User: The target is a DUF2461 domain-containing protein: MSRRFSGWPVTAFDVLLELDGDPPAAVREDCREDREQLVRAPMIALLQDLADADDDYDDFTVEGYVSPYYGRWQHQYATIRIARYVAIDLAFDLDGLRLSARWWPADADQRDRYRAAVDDNRSGSELADIVVTLQRRGCRISGDLMKRTPRDYCADHPRGELLRRRSLICELPLGCEEWLHTPEVVERVLAAAAELEPLTSWLATHVALHQPARSGRRLNP

The starting design is a 64-residue minibinder: MTEDQFQALQYLDHAIGSLSLNISETMAMGDVDEEDIEEVIELSRKLRKAVKAFLDVLEEVEAQ

Predicted structure:
Amino acid sequence: MSRRFSGWPVTAFDVLLELDGDPPAAVREDCREDREQLVRAPMIALLQDLADADDDYDDFTVEGYVSPYYGRWQHQYATIRIARYVAIDLAFDLDGLRLSARWWPADADQRDRYRAAVDDNRSGSELADIVVTLQRRGCRISGDLMKRTPRDYCADHPRGELLRRRSLICELPLGCEEWLHTPEVVERVLAAAAELEPLTSWLATHVALHQPARSGRRLNP
Amino acid sequence: MTEDQFQALQYLDHAIGSLSLNISETMAMGDVDEEDIEEVIELSRKLRKAVKAFLDVLEEVEAQ
Repeated sequence: MSRRFSGWPVTAFDVLLELDGDPPAAVREDCREDREQLVRAPMIALLQDLADADDDYDDFTVEGYVSPYYGRWQHQYATIRIARYVAIDLAFDLDGLRLSARWWPADADQRDRYRAAVDDNRSGSELADIVVTLQRRGCRISGDLMKRTPRDYCADHPRGELLRRRSLICELPLGCEEWLHTPEVVERVLAAAAELEPLTSWLATHVALHQPARSGRRLNP
Repeated sequence: MTEDQFQALQYLDHAIGSLSLNISETMAMGDVDEEDIEEVIELSRKLRKAVKAFLDVLEEVEAQ
């Protein structure tokens, strides 16, 4: 089995330390080549190996050095697109590596389906159990949360906190350990992605209806 | 369009959608209170950040 990813070099952390905080433009430019070679290129190799291992992971992006959303030069992100508005994110930084399952919708159709699926006793209880299981495994649940239950649902709904979600993120930290410098990362990320799969599958099935993340592509039937 | 531009548009789209839906739900209520207004304010601030981030992507691309 051919692997592209051999580990982040230890010196990757030296580059990230130089970029920590709000580095001046001159420092960012001086680090550009090292940041690409020591931090970003390994992430690209990792995502390519993940895609080779599982076709579900073949639609990915590794963010460029410039991150307009965060202004954060010390964070390397990647995104695996699972379905419309459903993704697995990877982040590598001074705290090590972490994966997140992310539901981050922009339209009312997905929100209505999410609320209906959470309200339904079968699918809603399934989601609640998935979230509890992930929390026990060390996942941190976050995302945009309304202050009140949506108006079409009872204020004391048994799954009210889930109903209030405008987005749902489950972040699983993998830590900053010696195996980050070895090919072992690939297997650990695959295992972590498998732990997140019940959540991404629930979202793809009930909320995205397995719509592709980039639905503008035309294909001959 | 670059991948960074596409992601910036996705963040902007989410912020617009969230604010629009919240306002629509709030206006359909007959009884708007301070907490409802605070949510609109919070989402408005998130939209402002998303707009700024998107415009910054365009400026960085042009500067390359």

What is the site like?

Model: It is mostly loops, including the target's stretches around Tyr69, Trp104 and Asp144 to Arg151, plus Arg166, with Arg111 and Arg115 on a helix. All structures and binding outcomes here are computed predictions, not measurements. Each variant is built on and compared with the reference, the best design so far.

User: Could you tell me whether tyrosine in place of Phe6 makes this a weaker binder?

Model: Not weaker, just equivalent in the prediction. The substitution adds a hydroxyl to a ring on the binder's first helix. Neither version docks convincingly, so there are no contacts to interpret, and the start remains the reference.

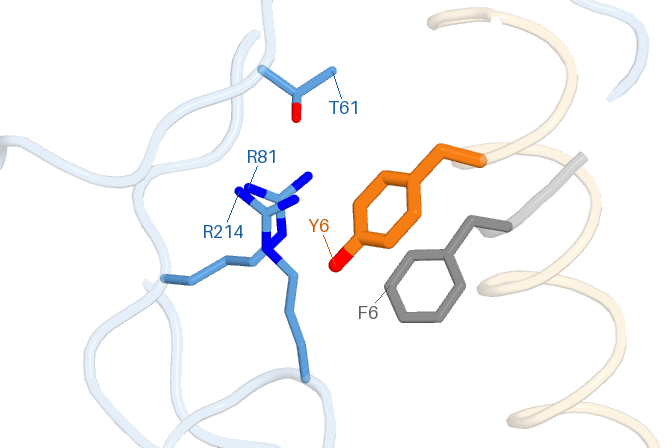
Tyrosine (orange) in place of Phe6 (gray), with target residues Thr61, Arg81 and Arg214 (blue). These views use one predicted model apiece and draw its polar contacts as dashes; the text counts only contacts that most of the models share.

User: Can I order tyrosine in place of Leu21 and glutamine in place of Glu25 without losing binding?

Model: No, binding is expected to drop. The first helix gains an aromatic ring and loses a negative charge, but its placement stays uncertain, and neither substitution can be blamed individually.

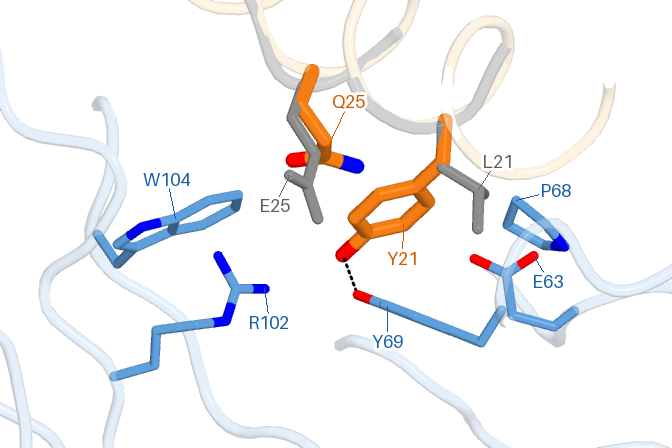
Tyrosine in place of Leu21 and glutamine in place of Glu25, with the old binder overlaid on the new pose and target Glu63, Tyr69, Arg102 and Trp104.

User: Does glutamine in place of Met29 help or hurt?

Model: It helps predicted binding greatly. The binder now takes a definite position, with Gln29, at the end of its first helix, hydrogen bonding to target Arg148. An amide probably suits this polar loop better than methionine's greasy chain. This variant becomes the reference.

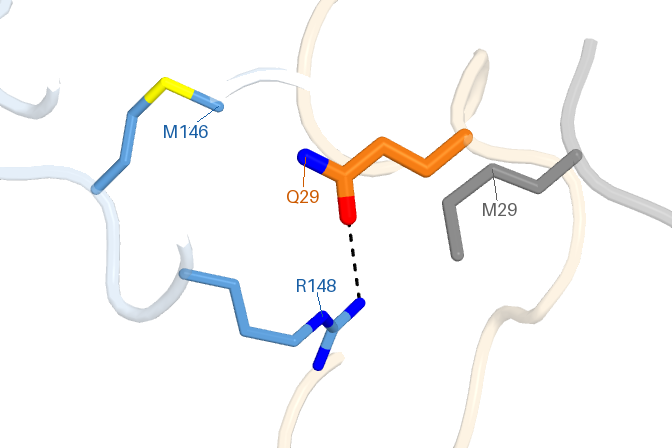
Glutamine in place of Met29, with target Met146 and Arg148.

User: Would asparagine in place of Ala50 weaken binding?

Model: No, it is modelled as equivalent. The alanine, on the second helix, has no consistent partner, and asparagine only grazes target Tyr70. Binder Glu35 loses its packing and salt bridge with target Lys147 at no evident cost. The reference keeps alanine.

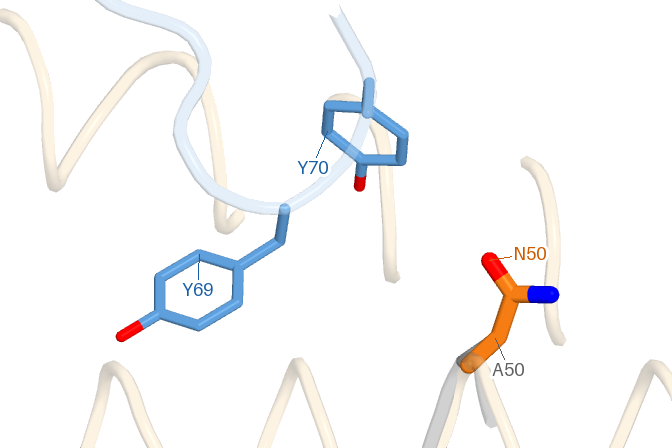
Asparagine in place of Ala50, with target Tyr69 and Tyr70.

User: Can I safely order aspartate in place of Glu35?

Model: Yes, predicted binding holds steady. On the second helix, glutamate lies against target Lys147 and forms a salt bridge with it, whereas the shorter aspartate makes a backbone hydrogen bond to that lysine. That salt bridge again looks dispensable. The reference is unchanged.

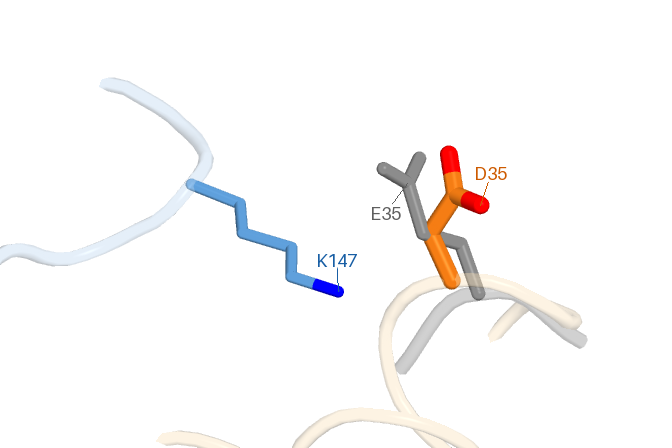
Aspartate in place of Glu35, with target Lys147.

User: Does glutamate in place of Asp36 help or hurt?

Model: It helps, by the prediction. Either acid forms a salt bridge from the second helix to target Arg148. Elsewhere, binder His14 leaves target Pro105 to rest against Tyr85 and Ala106 and hydrogen bond to the Trp104 backbone. Binder Asn22 and Gln29 lose their hydrogen bonds to target Asp144 and Arg148, respectively. The extra reach may let the binder settle better, though these mixed changes offer no clear explanation. Glu36 joins the reference.

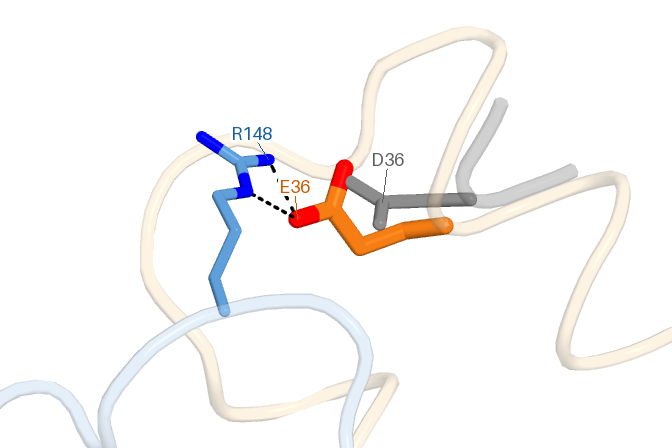
Glutamate in place of Asp36, with target Arg148.

User: I wonder whether aspartate in place of Asn22 makes a weaker binder.

Model: Yes, a far weaker one in the prediction. On the first helix, asparagine hydrogen bonds to target Arg111 and meets Arg166 through packing and a backbone hydrogen bond. Aspartate keeps those Arg166 contacts and forms salt bridges with both arginines, but brings its charge close to target Asp144. The binder shifts, and its Asp4 leaves target Gly64 and Val66. Repulsion between the acids plausibly outweighs the new attraction.

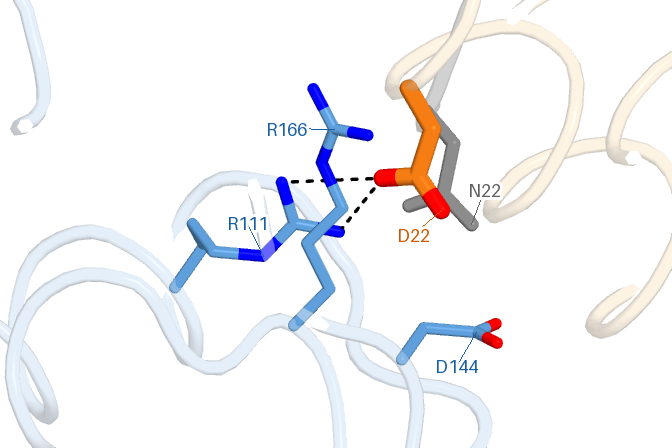
Aspartate in place of Asn22, with target Arg111, Asp144 and Arg166.

User: Can I order serine in place of Asn22 without worrying about binding?

Model: No, predicted binding falls sharply. The binder no longer has a reliable placement. Serine is neutral and polar, but may be too short to reproduce the amide's contacts with target Arg111 and Arg166. Asn22 stays.

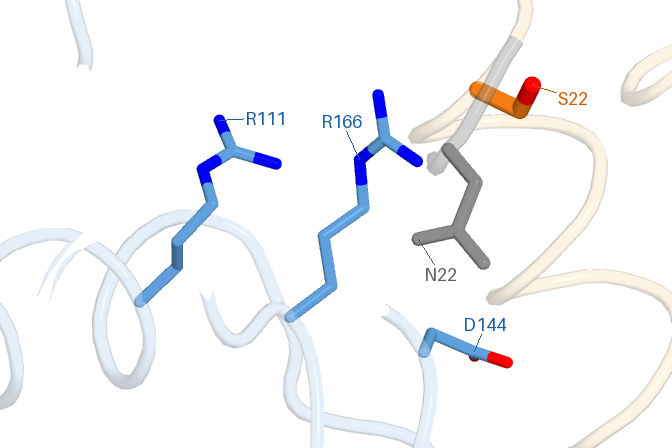
Serine in place of Asn22, with target Arg111, Asp144 and Arg166.

User: Does isoleucine in place of Gln7 help or hurt?

Model: It hurts modelled binding badly. Early in the first helix, glutamine brushes the target from Thr61 to Gly64. Isoleucine presses against target Glu63 and Tyr69, with a backbone hydrogen bond to the latter. However, the binder moves, and its Ala15 and Ser18 lose contacts with target Trp104, although its His14 gains a hydrogen bond there. The closer local fit may come at the expense of the whole helix's seating.

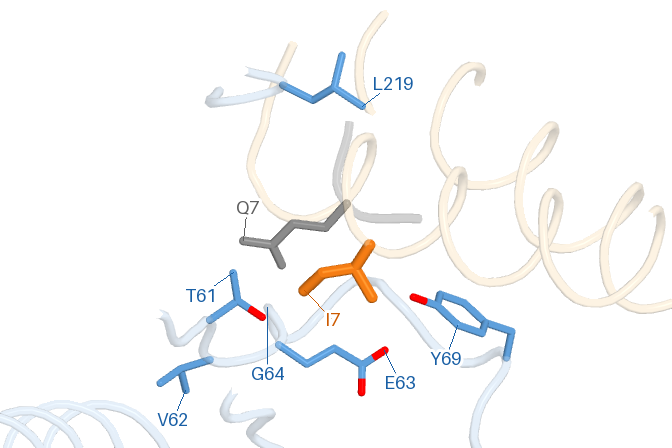
Isoleucine in place of Gln7, with target Thr61 to Gly64 and Tyr69.

User: Would tryptophan in place of Gly17 make the binder weaker?

Model: Yes, it is predicted to be much weaker. Glycine, midway along the first helix, just reaches target Ala106. With tryptophan, no dependable docking emerges, suggesting too little room for so large a ring.

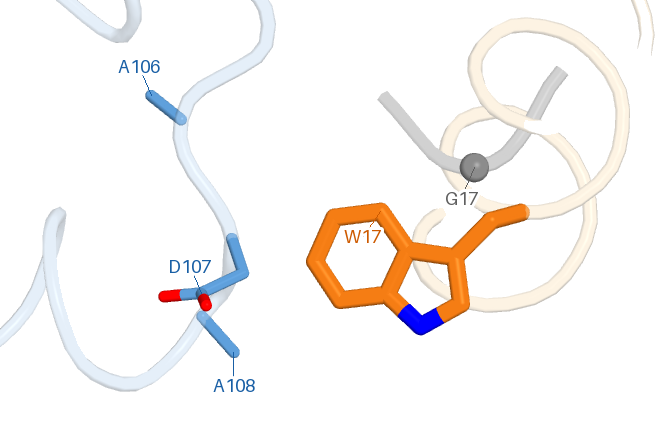
Tryptophan in place of Gly17, with target Ala106, Asp107 and Ala108.

User: Can I order glutamate in place of Gln10 with aspartate in place of Glu39 and keep binding?

Model: No, a drop is expected. On the first helix, Gln10 has no lasting contact, and glutamate only skims target Arg81. On the second, Asp39 preserves the packing against target Lys147 and the salt bridge to Arg166. Yet the binder shifts: its Asn22 and Glu25 lose bonds to target Arg166, and its Glu36 loses the bridge to target Arg148. The shorter acid might pull the binder out of position, but the substitutions' effects cannot be separated.

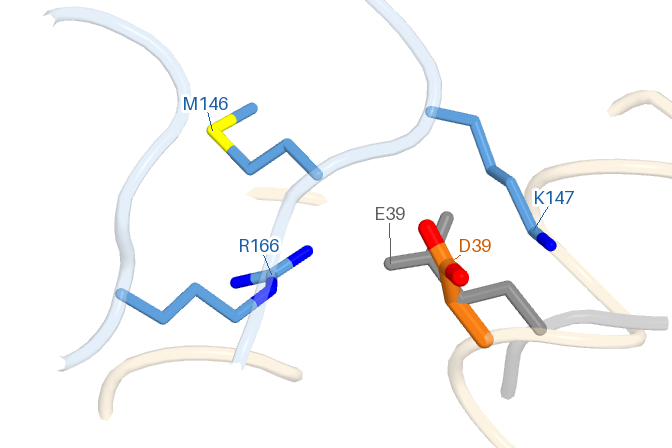
Aspartate in place of Glu39, with target Met146, Lys147 and Arg166.

User: Does tyrosine in place of Gly17, together with aspartate in place of Asn22, help or hurt?

Model: It hurts predicted binding severely. Tyrosine lies against target Asp107, while aspartate again pairs with target Arg111 and Arg166 close to the like-charged Asp144, and the binder shifts. Aspartate alone already gives a large loss, so tyrosine's own effect is unclear, except that it provides no rescue.

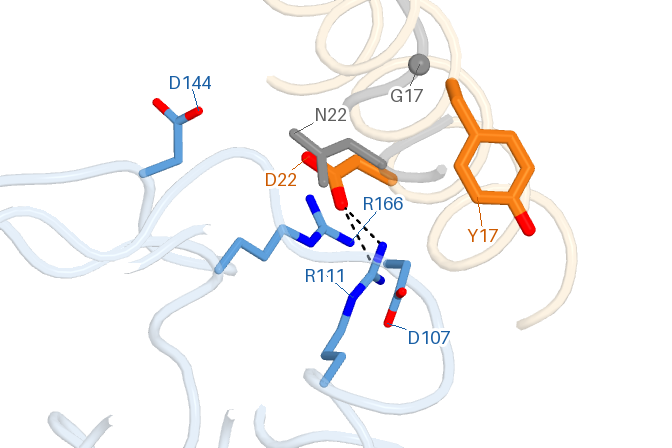
Tyrosine in place of Gly17 and aspartate in place of Asn22, with target Asp107, Arg111, Asp144 and Arg166.

User: Could you tell me whether leucine in place of Val32 and threonine in place of Asp33 weaken binding?

Model: They are predicted to strengthen it, in fact. Both sit in the loop between the binder's helices. Valine has no regular contact and aspartate forms a salt bridge with target Arg148, which both replacements touch only lightly. Binder Gly30 gains a backbone hydrogen bond to that arginine, and binder Asn22 regains its bond to target Asp144. Binder His14 trades target Tyr85 for Pro105, and binder Asp4 loses its packing. The loop may sit more favorably, though neither substitution earns sole credit. Both enter the reference.

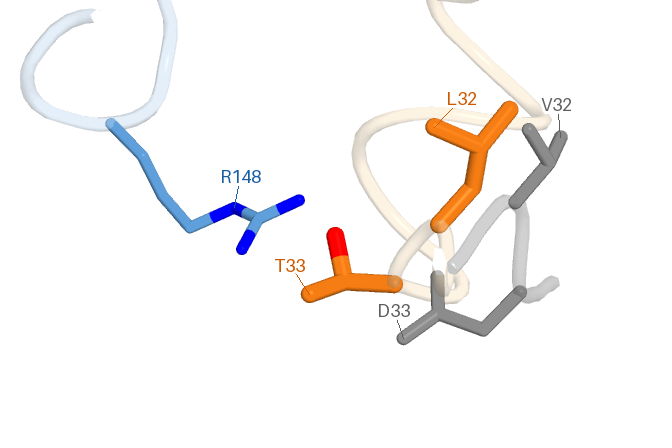
Leucine in place of Val32 and threonine in place of Asp33, with the old binder overlaid on the new pose and target Arg148.

User: Can I order valine in place of Glu25 without losing binding?

Model: No, a steep loss is expected. This first-helix glutamate rests on target Arg111 and forms salt bridges with Arg111, Arg115 and Arg166. With valine, the binder's position becomes uncertain, probably because a short, uncharged side chain cannot engage that positive cluster.

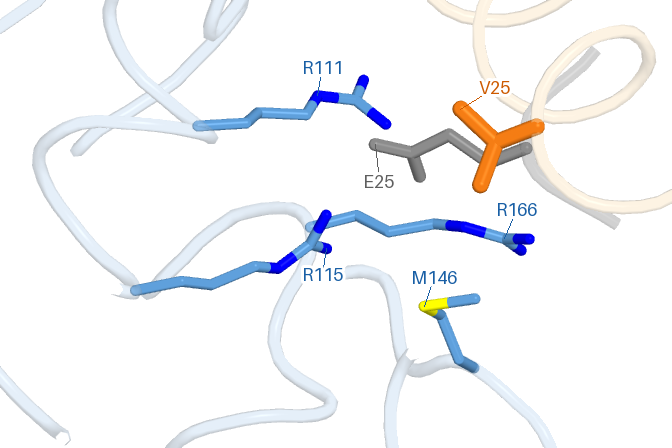
Valine in place of Glu25, overlaid on the earlier design's pose, with target Arg111, Arg115, Met146 and Arg166.

User: Does arginine in place of Glu36 help or hurt?

Model: It hurts computed binding greatly. Glutamate lies along target Lys147 and pairs with Arg148, while arginine finds no stable partner and is probably repelled. Binder Glu35 picks up a bridge to target Arg148, but binder Gln29, Gly30 and Val57 lose contacts with target Pro150, Arg148 and Tyr69, respectively.

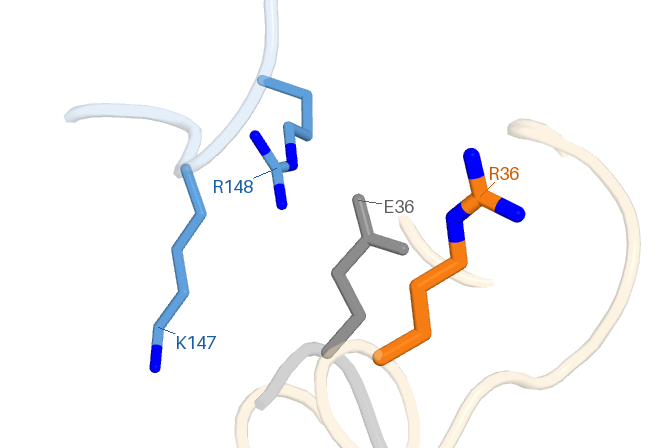
Arginine in place of Glu36, with target Lys147 and Arg148.

User: Would phenylalanine in place of Leu21 make a weaker binder?

Model: Yes, far weaker as modelled. From the first helix, leucine nestles against target Asp107, Ala108 and Arg111. Phenylalanine loses the Asp107 contact, while binder Glu25 and Asp56 gain packing against target Met146 and Tyr69, respectively. The flat ring may fit less well, but the contacts hardly explain so large a loss.

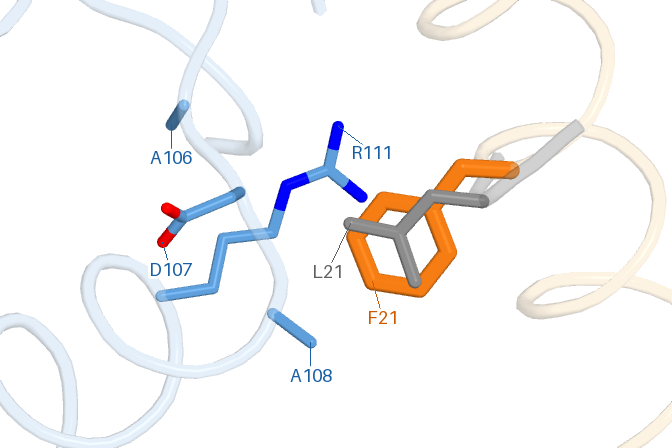
Phenylalanine in place of Leu21, with target Ala106, Asp107, Ala108 and Arg111.

User: Which design ranks highest overall?

Model: The one with glutamine in place of Met29, leucine in place of Val32, threonine in place of Asp33 and glutamate in place of Asp36. It is predicted to bind far better than the start, with a confidently modelled interface.

Its sequence is: MTEDQFQALQYLDHAIGSLSLNISETMAQGDLTEEEIEEVIELSRKLRKAVKAFLDVLEEVEAQ

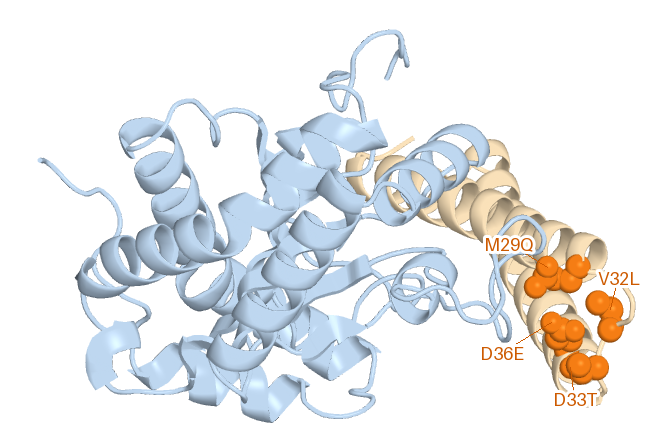
The final complex, with the target pale blue, the binder pale orange and side chains that differ from the start as orange spheres.

User: What does this target want from a binder?

Model: On the binder's first helix, the predictions favor leucine at 21 against target Asp107, Ala108 and Arg111, a neutral amide at 22 between target Asp144 and the arginines, and glutamate at 25 facing target Arg111, Arg115 and Arg166. They favor glutamine at 29, which in the final design hydrogen bonds to the backbone of target Thr149 and Arg151, followed by a loop carrying leucine and threonine together at 32 and 33.

On the second helix, they favor glutamate at 36 for target Arg148 and, less certainly, at 39 for target Arg166. Binder Ala8, Tyr11, His14, Ala53 and Val57 cover the target's aromatic Tyr69, Tyr70 and Trp104, and binder Ser18 hydrogen bonds to that tryptophan, although no variant tests these positions.

The predictions argue against isoleucine at binder position 7, tryptophan's bulk at 17, phenylalanine at 21, aspartate or serine at 22, valine at 25 and a positive charge at 36.